Client: Which surface does my antibody Fv cover on its target, a PEGA domain-containing protein from a Myxococcales bacterium?
Target: MAESRVTLRFEKPSFMLPGSNLVVTLDGQQVFCGDFTTGFETTLDVPPGAHLVTTQIQLGIVRNRTVEVTLEAGRHTVIILQYSRFWGNFTKKPQVFVE
Starting Fv: VH: QVQLVQSGAEVKKPGSSVKVSCKASGGTYDNYADSWVRQAPGQGLEWMGWIVPEYDEINYAQKFQGRVIITADESSNTAYMELNSLKSEDTAVYYCAKHILLYGDGDDDDNSEEVVIWGQGTMVTVSS VL: DIVLTQTPLSLPVSLGDQASISCRSSQSVVNSNGLTLLHWYLQKPGQSPKLLIYKVSNRASGVPDRFSGSGSGTDFTLKISRVEAEDLGVYFCSQRSSDTTITFGAGTKLELK

Predicted starting complex, target first:
């Protein structure tokens, strides 16, 4: 069974906020937990098909976002998560690249 | 240029409901909120709530929680505000306002442009 | 909710005067994301409000440079360097310091003496 490779990335934000914690899950499995302001990147091999990426961030209130992504077998998909300070959450439409 | 056109004036009896529509024309945007604001005769502006479709977010002012329902129909570019259990003090002009967030090349949230477009207003009169 | 207090409530002017309108909040209007979403609107007689200033000091498209906004934290000011007849009407400030709710000031009526 061919696997799929996924990289989840959040670029270090250009702004500073105190005491911010970000939790990222892939299909309910934690792939990052740490300071929102550092950014993060992680790479995993997973089955092809549909997967759920969930972000949870605590900035005044707790905000959640779940995005479905479809991963192709034998390919490497890079998902760049994007946060809006104006709306106070991650977007529904991350940037997605297949390498 | 985006323009907002609201449904016509309504006269309602106490205890009834009203649903006001707000149709956008002249463009579409991904980053927007549809806000509802009322103004009683001779009074200031009172925010009622909004819907932010990109983030699946609906928020109401505490005063209207339980009486107001805000929805949007993306296919027709139309937002709706329904106010239930009407009272005489709900007599006001009801405005929709579309908040649009625009990014230019290299812009982030700090440098983004905000545009707010208002509808013409809908007079709702509540009388027995 | 955060209360915005505008002063004065009525501002009589002559054309060509400088005008200054204050908006003070009951608590900081800097949101948890570090943005200050404090806006100014003008409602001319018989019209819908129109955005003048967004995020404290940014003029909306088509707004003349005689309008300027300033302030931080809890104290905000709208200035008009030379009042023109088209500037008459009611000015409102608004804020969204939470990510969820907006409040308005009571308004300042700019009117001829």
């Amino acid at each position: 069974m061919a696997e799929s490779r996924v990289t989840l990335r959040f670029e270090k934000p250009s702004f500073m906020l105190p005491g911010s914690n970000l939790v990222v899950t892939l299909d309910g499995q934690q792939v990052f937990c740490g300071d929102f302001t550092t950014g993060f990147e992680t790479t995993l091999d997973v089955p092809p098909g549909a997967h759920l990426v969930t972000t949870q961030i605590q900035l005044g209130i707790v905000r959640n976002r779940t995005v479905e992504v479809t991963l192709e077998a034998g390919r490497h998909t890079v998902i760049i998560l994007q946060y809006s300070r104006f709306w106070g959450n991650f977007t529904k439409k991350p940037q997605v690249f297949v390498e | 240029q985006v323009q907002l056109v609201q449904s016509g004036a309504e006269v309602k009896k106490p205890g009834s409901s009203v649903k006001v529509s707000c149709k956008a024309s002249g463009g579409t945007y991904d980053n927007y909120a549809d806000s509802w604001v009322r103004q009683a005769p001779g009074q200031g502006l009172e925010w009622m709530g909004w819907i932010v479709p990109e983030y699946d977010e609906i928020n109401y002012a505490q005063k209207f929680q339980g009486r107001v329902i805000i929805t949007a129909d993306e296919s027709s570019n139309t937002a709706y505000m329904e106010l239930n259990s009407l009272k005489s003090e709900d007599t006001a002009v009801y405005y929709c306002a579309k908040h649009i967030l625009l990014y230019g090349d290299g812009d982030d949230d700090d440098n983004s442009e905000e545009v707010v477009i208002w509808g013409q207003g809908t007079m709702v009169t509540v009388s027995s | 909710d955060i209360v915005l207090t505008q002063t004065p409530l009525s501002l009589p002017v002559s054309l060509g005067d400088q005008a200054s309108i204050s908006c003070r909040s009951s608590q900081s209007v800097v949101n948890s994301n570090g943005l200050t979403l404090l806006h100014w609107y003008l409602q001319k007689p018989g019209q819908s409000p129109k955005l003048l200033i967004y995020k404290v000091s940014n003029r909306a498209s088509g707004v003349p440079d005689r309008f300027s906004g300033s302030g931080s934290g809890t104290d905000f000011t709208l200035k008009i360097s030379r009042v023109e007849a088209e500037d008459l009407g009611v000015y409102f400030c608004s804020q969204r310091s939470s990510d969820t709710t907006i409040t308005f000031g009571a308004g300042t009526k700019l009117e001829l003496k």

Consultant: Mostly a loop bearing target Arg85, Phe86, Trp87 and Lys92, plus the strand residues Arg63 and Arg65. Numbering runs sequentially along each chain. All structures and outcomes here are computed, with no experiment behind them.

Client: What is the expected effect of heavy-chain tyrosine 55 to aspartate, with light-chain serine 32 to phenylalanine and leucine 35 to isoleucine?

Consultant: Binding is expected to diminish. Heavy-chain Tyr55 lies against target Trp87 and Asn89 through Thr91, while light-chain Ser32 meets target Leu59 and Leu35 meets target Arg85 and Phe86. This candidate finds no reliable placement, so the cause is unclear.

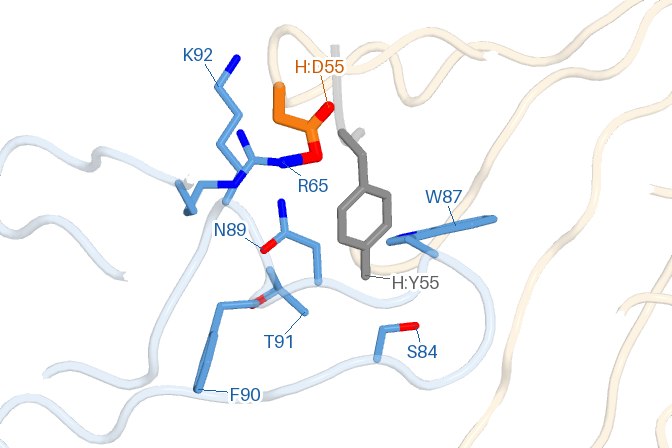
Heavy-chain tyrosine 55 to aspartate near target Trp87 and Phe90, with the old side chain gray, the new orange and the target blue. Only one of the repeated predictions is pictured each time, with dashes for its possible hydrogen bonds; some don't hold up in repeat predictions, and the text doesn't count them.

Client: Claim: heavy-chain tyrosine 32 to aspartate with serine 112 to alanine beats the current lead. Agree?

Consultant: Disagree; predicted binding is about equal. Position 32 only grazes target Trp87 either way, and 112 has no lasting contact. Heavy-chain Glu57 loses its salt bridge to target Arg63 at little apparent cost.

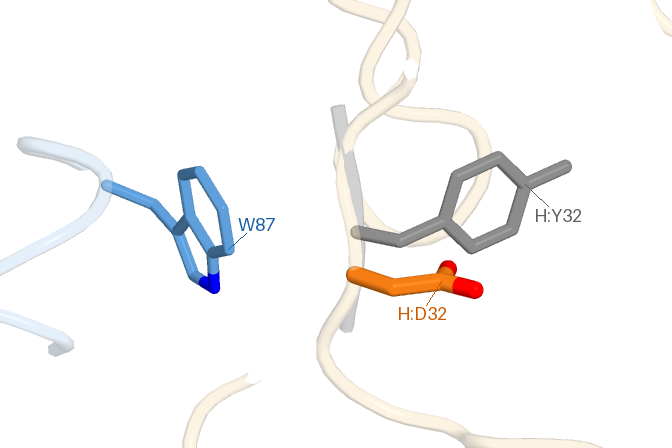
Heavy-chain tyrosine 32 to aspartate beside target Trp87.

Client: Is the partner weaker or stronger with heavy-chain valine 52 to threonine and aspartate 108 to asparagine, plus light-chain serine 32 to isoleucine?

Consultant: Neither, by prediction. Threonine, shaped like valine, still rests on target Trp87. Hydrogen bonds from heavy-chain 108 to target Ser14 and from light-chain 32 to the target Leu59 backbone disappear, suggesting neither is essential.

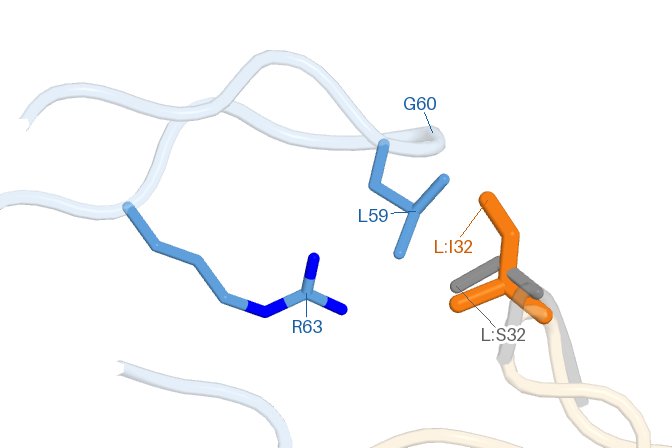
Light-chain serine 32 to isoleucine near target Leu59.

Client: Would heavy-chain tyrosine 55 to leucine, tyrosine 103 to phenylalanine and aspartate 108 to serine compromise the hold?

Consultant: Unlikely; the modelled hold tightens, making this the current lead. Leu55 gives up tyrosine's broad contact with the target loop and sits against target Arg63 and Trp87. Neighboring heavy-chain Glu54 gains contact with target Trp87 and hydrogen bonds to Arg65 and Lys92, while 103 and 108 disengage. The smaller leucine may let CDR-H2 settle better, but no mutation is isolated.

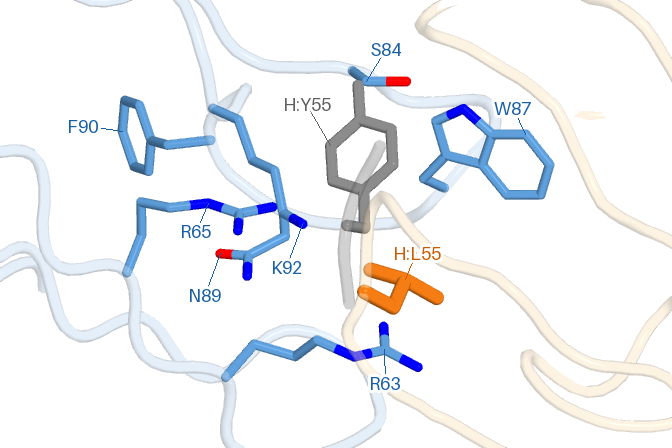
Heavy-chain tyrosine 55 to leucine near target Arg63, Arg65 and Trp87.

Client: What should heavy-chain alanine 33 to glycine do?

Consultant: It is expected to have no effect. Removing the methyl group loosens contact with target Trp87, so that contact seems dispensable.

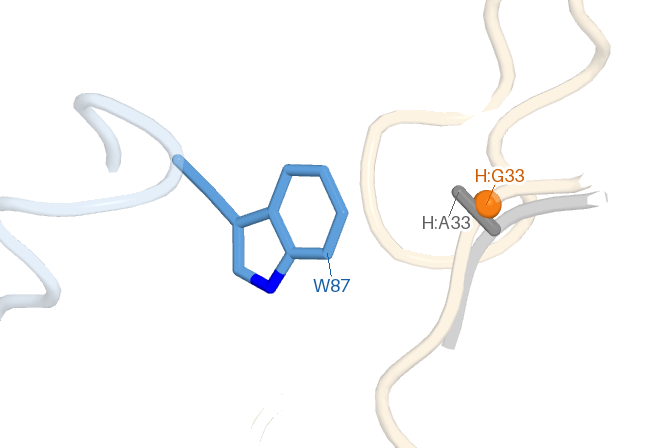
Heavy-chain alanine 33 to glycine beside target Trp87.

Client: Suppose I claim better binding for heavy-chain aspartate 105 to lysine, with light-chain glycine 34 to serine and arginine 96 to tyrosine.

Consultant: I disagree; it is predicted to bind worse, so the lead stands. Light-chain Tyr96 lies against target Phe86 and Trp87 but lacks arginine's hydrogen bond to the Phe86 backbone. Light-chain 34 loses its backbone bond to target Arg85, and heavy-chain 105 no longer brushes target Tyr83. Aromatic contact may not repay those lost bonds.

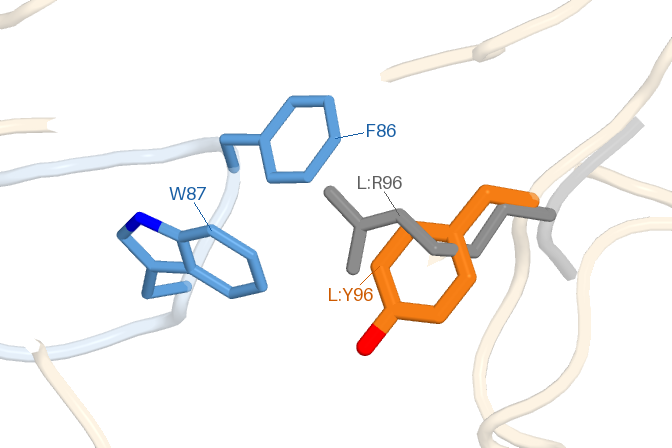
Light-chain arginine 96 to tyrosine near target Phe86 and Trp87, with the old binder overlaid on the new pose.

Client: Weaker or stronger with heavy-chain tyrosine 32 to serine and glutamate 114 to leucine?

Consultant: Stronger, the prediction says, and both are carried forward. Position 32 still just skims target Trp87. At 114, leucine replaces a charge against target Phe86, plausibly suiting that nonpolar ring better. Heavy-chain Asp109 also gains a hydrogen bond to the Phe86 backbone.

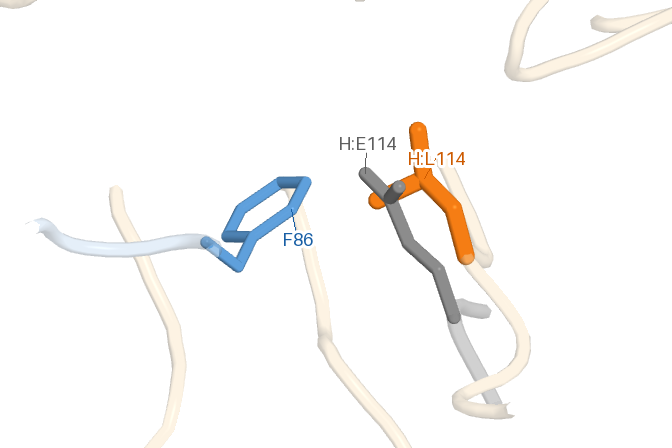
Heavy-chain glutamate 114 to leucine beside target Phe86.

Client: Would heavy-chain proline 53 to isoleucine loosen the grip?

Consultant: Probably not; the computed grip tightens, giving a new lead. Position 53 keeps its backbone hydrogen bond to target Lys92. Heavy-chain Glu54 trades its bonds with target Arg65 for contact with Thr91 and now pairs backbone to backbone with Lys92, while heavy-chain Leu55 bonds to Arg65 through its backbone. Removing proline's constraint may allow this rearrangement.

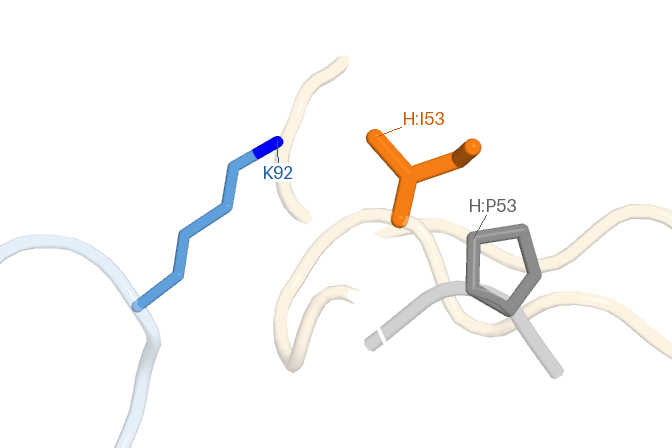
Heavy-chain proline 53 to isoleucine near target Lys92.

Client: What do you expect from heavy-chain valine 52 to leucine, leucine 55 to tyrosine and aspartate 56 to glutamine?

Consultant: Sharply diminished predicted binding. In the current lead, these positions touch target Trp87, Asn89 and Lys92. All three side chains grow, perhaps crowding CDR-H2, but no dependable pose emerges to confirm that.

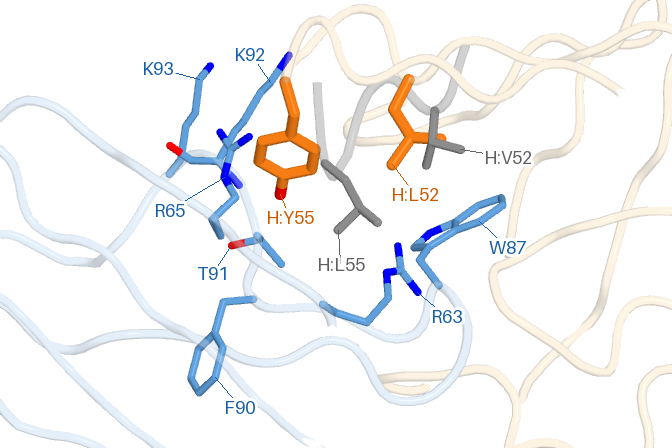
Heavy-chain leucine 55 to tyrosine and valine 52 to leucine, overlaid on the earlier pose near target Arg65 and Trp87.

Client: Claim: heavy-chain aspartate 56 to tyrosine with light-chain serine 32 to threonine binds better.

Consultant: Disagree; it is predicted to bind far worse, and its placement is uncertain. Heavy-chain Asp56 offers a negative charge beside target Lys92, and light-chain Ser32 bonds to the target Leu59 backbone. Since isoleucine at light-chain 32 is tolerated earlier, I suspect the bulky, neutral Tyr56.

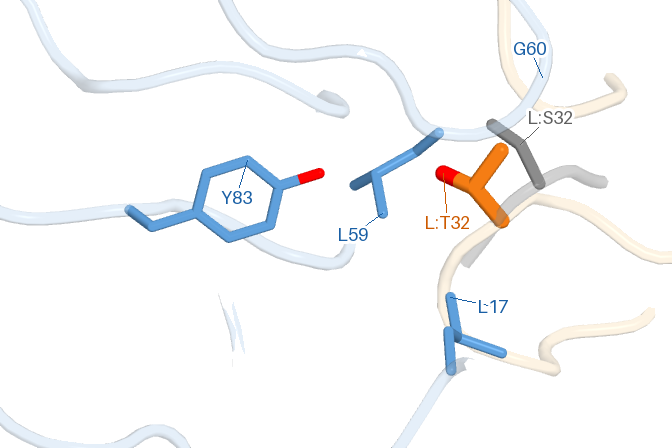
Light-chain serine 32 to threonine, overlaid on the earlier pose near target Leu59.

Client: Do light-chain asparagine 33 to tyrosine and serine 98 to glycine make a weaker or stronger partner?

Consultant: Much weaker, in the model. Tyr33 keeps asparagine's hydrogen bonds to target Tyr83 and Arg85 and also reaches target Phe15, Leu17 and Leu59. Position 98 loses only a faint touch on target Ile61. These contacts don't explain the drop.

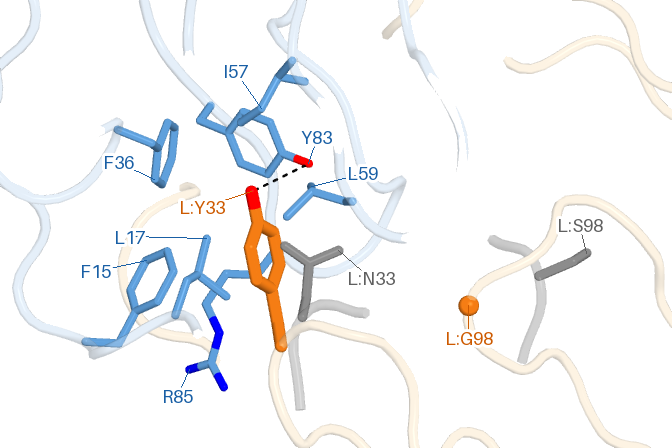
Light-chain asparagine 33 to tyrosine and serine 98 to glycine, with target Phe15, Leu17, Tyr83 and Arg85.

Client: Would light-chain asparagine 33 to tyrosine with serine 32 to leucine compromise the hold?

Consultant: Yes, the predicted hold weakens. Tyr33 again spreads widely, now reaching target Gly88, but Leu32 cannot hydrogen-bond to target Leu59 as serine does. Heavy-chain Gly106 also loses its backbone pairing with target Arg85. Both Tyr33 candidates fall behind, which hints that the ring is unsuitable.

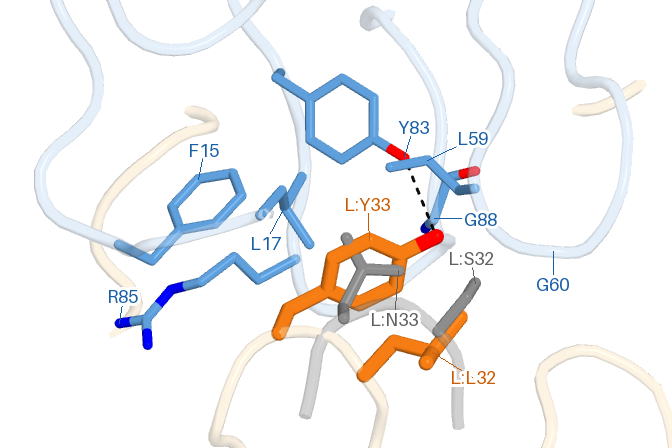
Light-chain asparagine 33 to tyrosine and serine 32 to leucine near target Leu59, Tyr83 and Gly88.

Client: What is the expected effect of heavy-chain alanine 33 to valine, with light-chain aspartate 99 to glutamate and threonine 100 to isoleucine?

Consultant: Binding is expected to fall steeply. Light-chain 99 stays peripheral, and Ile100 presses on target Ile61, which threonine only brushes. Heavy-chain Val33 still meets target Trp87, but heavy-chain Val52 loses that ring and Ile53 loses its bond to target Lys92. Added bulk may displace CDR-H2.

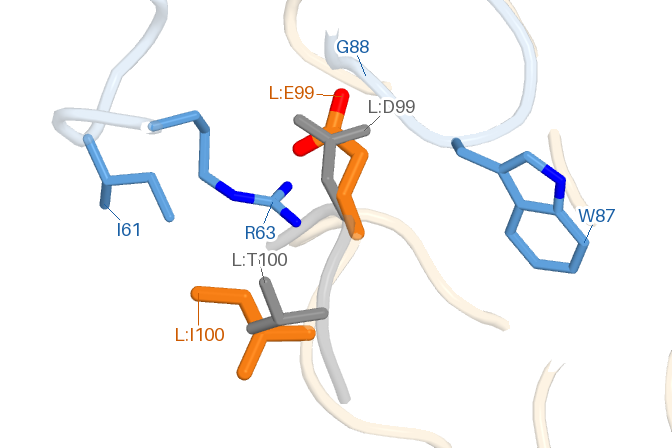
Light-chain aspartate 99 to glutamate and threonine 100 to isoleucine near target Ile61 and Arg63.

Client: Agree or disagree: heavy-chain leucine 55 to tyrosine with leucine 114 to glutamate improves on the current lead?

Consultant: Disagree; predicted binding is far worse. Tyr55 adds a hydrogen bond to the target Asn89 backbone, but heavy-chain Glu54 loses target Thr91 and its backbone pairing with Lys92. Glu114 returns a charge to target Phe86. This double reversal suggests at least one leucine matters.

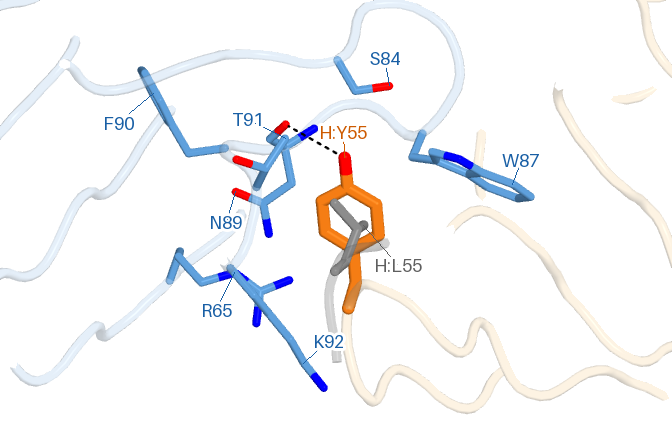
Heavy-chain leucine 55 to tyrosine near target Arg65, Trp87 and Asn89.

Client: Stronger or weaker with heavy-chain alanine 33 to isoleucine and light-chain threonine 100 to phenylalanine?

Consultant: Far weaker, as computed. Light-chain Phe100 spreads over target Leu59, Ile61, Arg63 and Gly88, and heavy-chain Ile33 still touches target Trp87. Yet heavy-chain Asn31 and Glu54 lose Trp87, and Ile53 loses its bond to target Lys92. Either enlargement could be responsible.

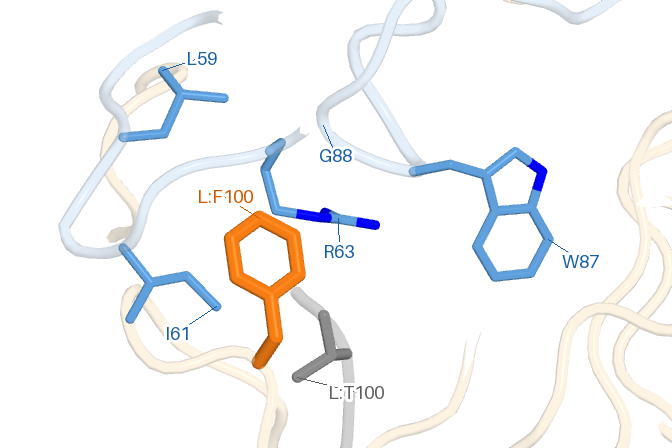
Light-chain threonine 100 to phenylalanine near target Leu59, Ile61 and Arg63.

Client: Which design comes out best?

Consultant: The one carrying heavy-chain Ser32, Ile53, Leu55, Phe103, Ser108 and Leu114, with the light chain unchanged. It is predicted to bind far better than the start, with a confidently modelled interface.
Final Fv: VH: QVQLVQSGAEVKKPGSSVKVSCKASGGTYDNSADSWVRQAPGQGLEWMGWIVIELDEINYAQKFQGRVIITADESSNTAYMELNSLKSEDTAVYYCAKHILLFGDGDSDDNSELVVIWGQGTMVTVSS VL: DIVLTQTPLSLPVSLGDQASISCRSSQSVVNSNGLTLLHWYLQKPGQSPKLLIYKVSNRASGVPDRFSGSGSGTDFTLKISRVEAEDLGVYFCSQRSSDTTITFGAGTKLELK

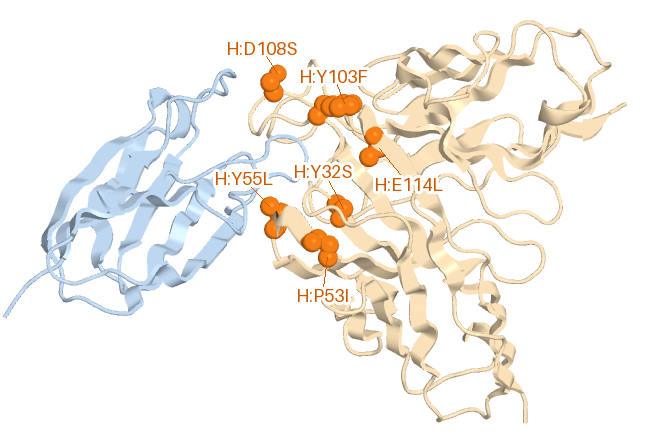
The final complex, with the target pale blue, the binder pale orange and side chains that differ from the start as orange spheres.

Client: What does this target want from a binder?

Consultant: The predictions favor nonpolar cover for its exposed rings: heavy-chain Trp50, Val52 and Leu55 around target Trp87, and heavy-chain Leu101 and Leu114 with light-chain Leu37 around target Phe86. They favor isoleucine over proline at heavy-chain 53, the only gain traced to a single mutation, with CDR-H2 backbone bonds to target Arg65 and Lys92.

Polar partners complete the favored interface. Light-chain Asn33 bonds to target Tyr83 and Arg85, light-chain Arg96 to the target Phe86 backbone, and heavy-chain Asp107 to target Ser14. Acidic heavy-chain Asp30, Asp56, Glu57 and Glu74 face the target's lysines and Arg63.

The predictions discourage extra bulk at heavy-chain 33, 55 and 56 and light-chain 33 and 100, and a charge at heavy-chain 114, though all that evidence comes from combined mutations. Here, broader contact often fares worse than a compact fit that preserves the backbone hydrogen bonds.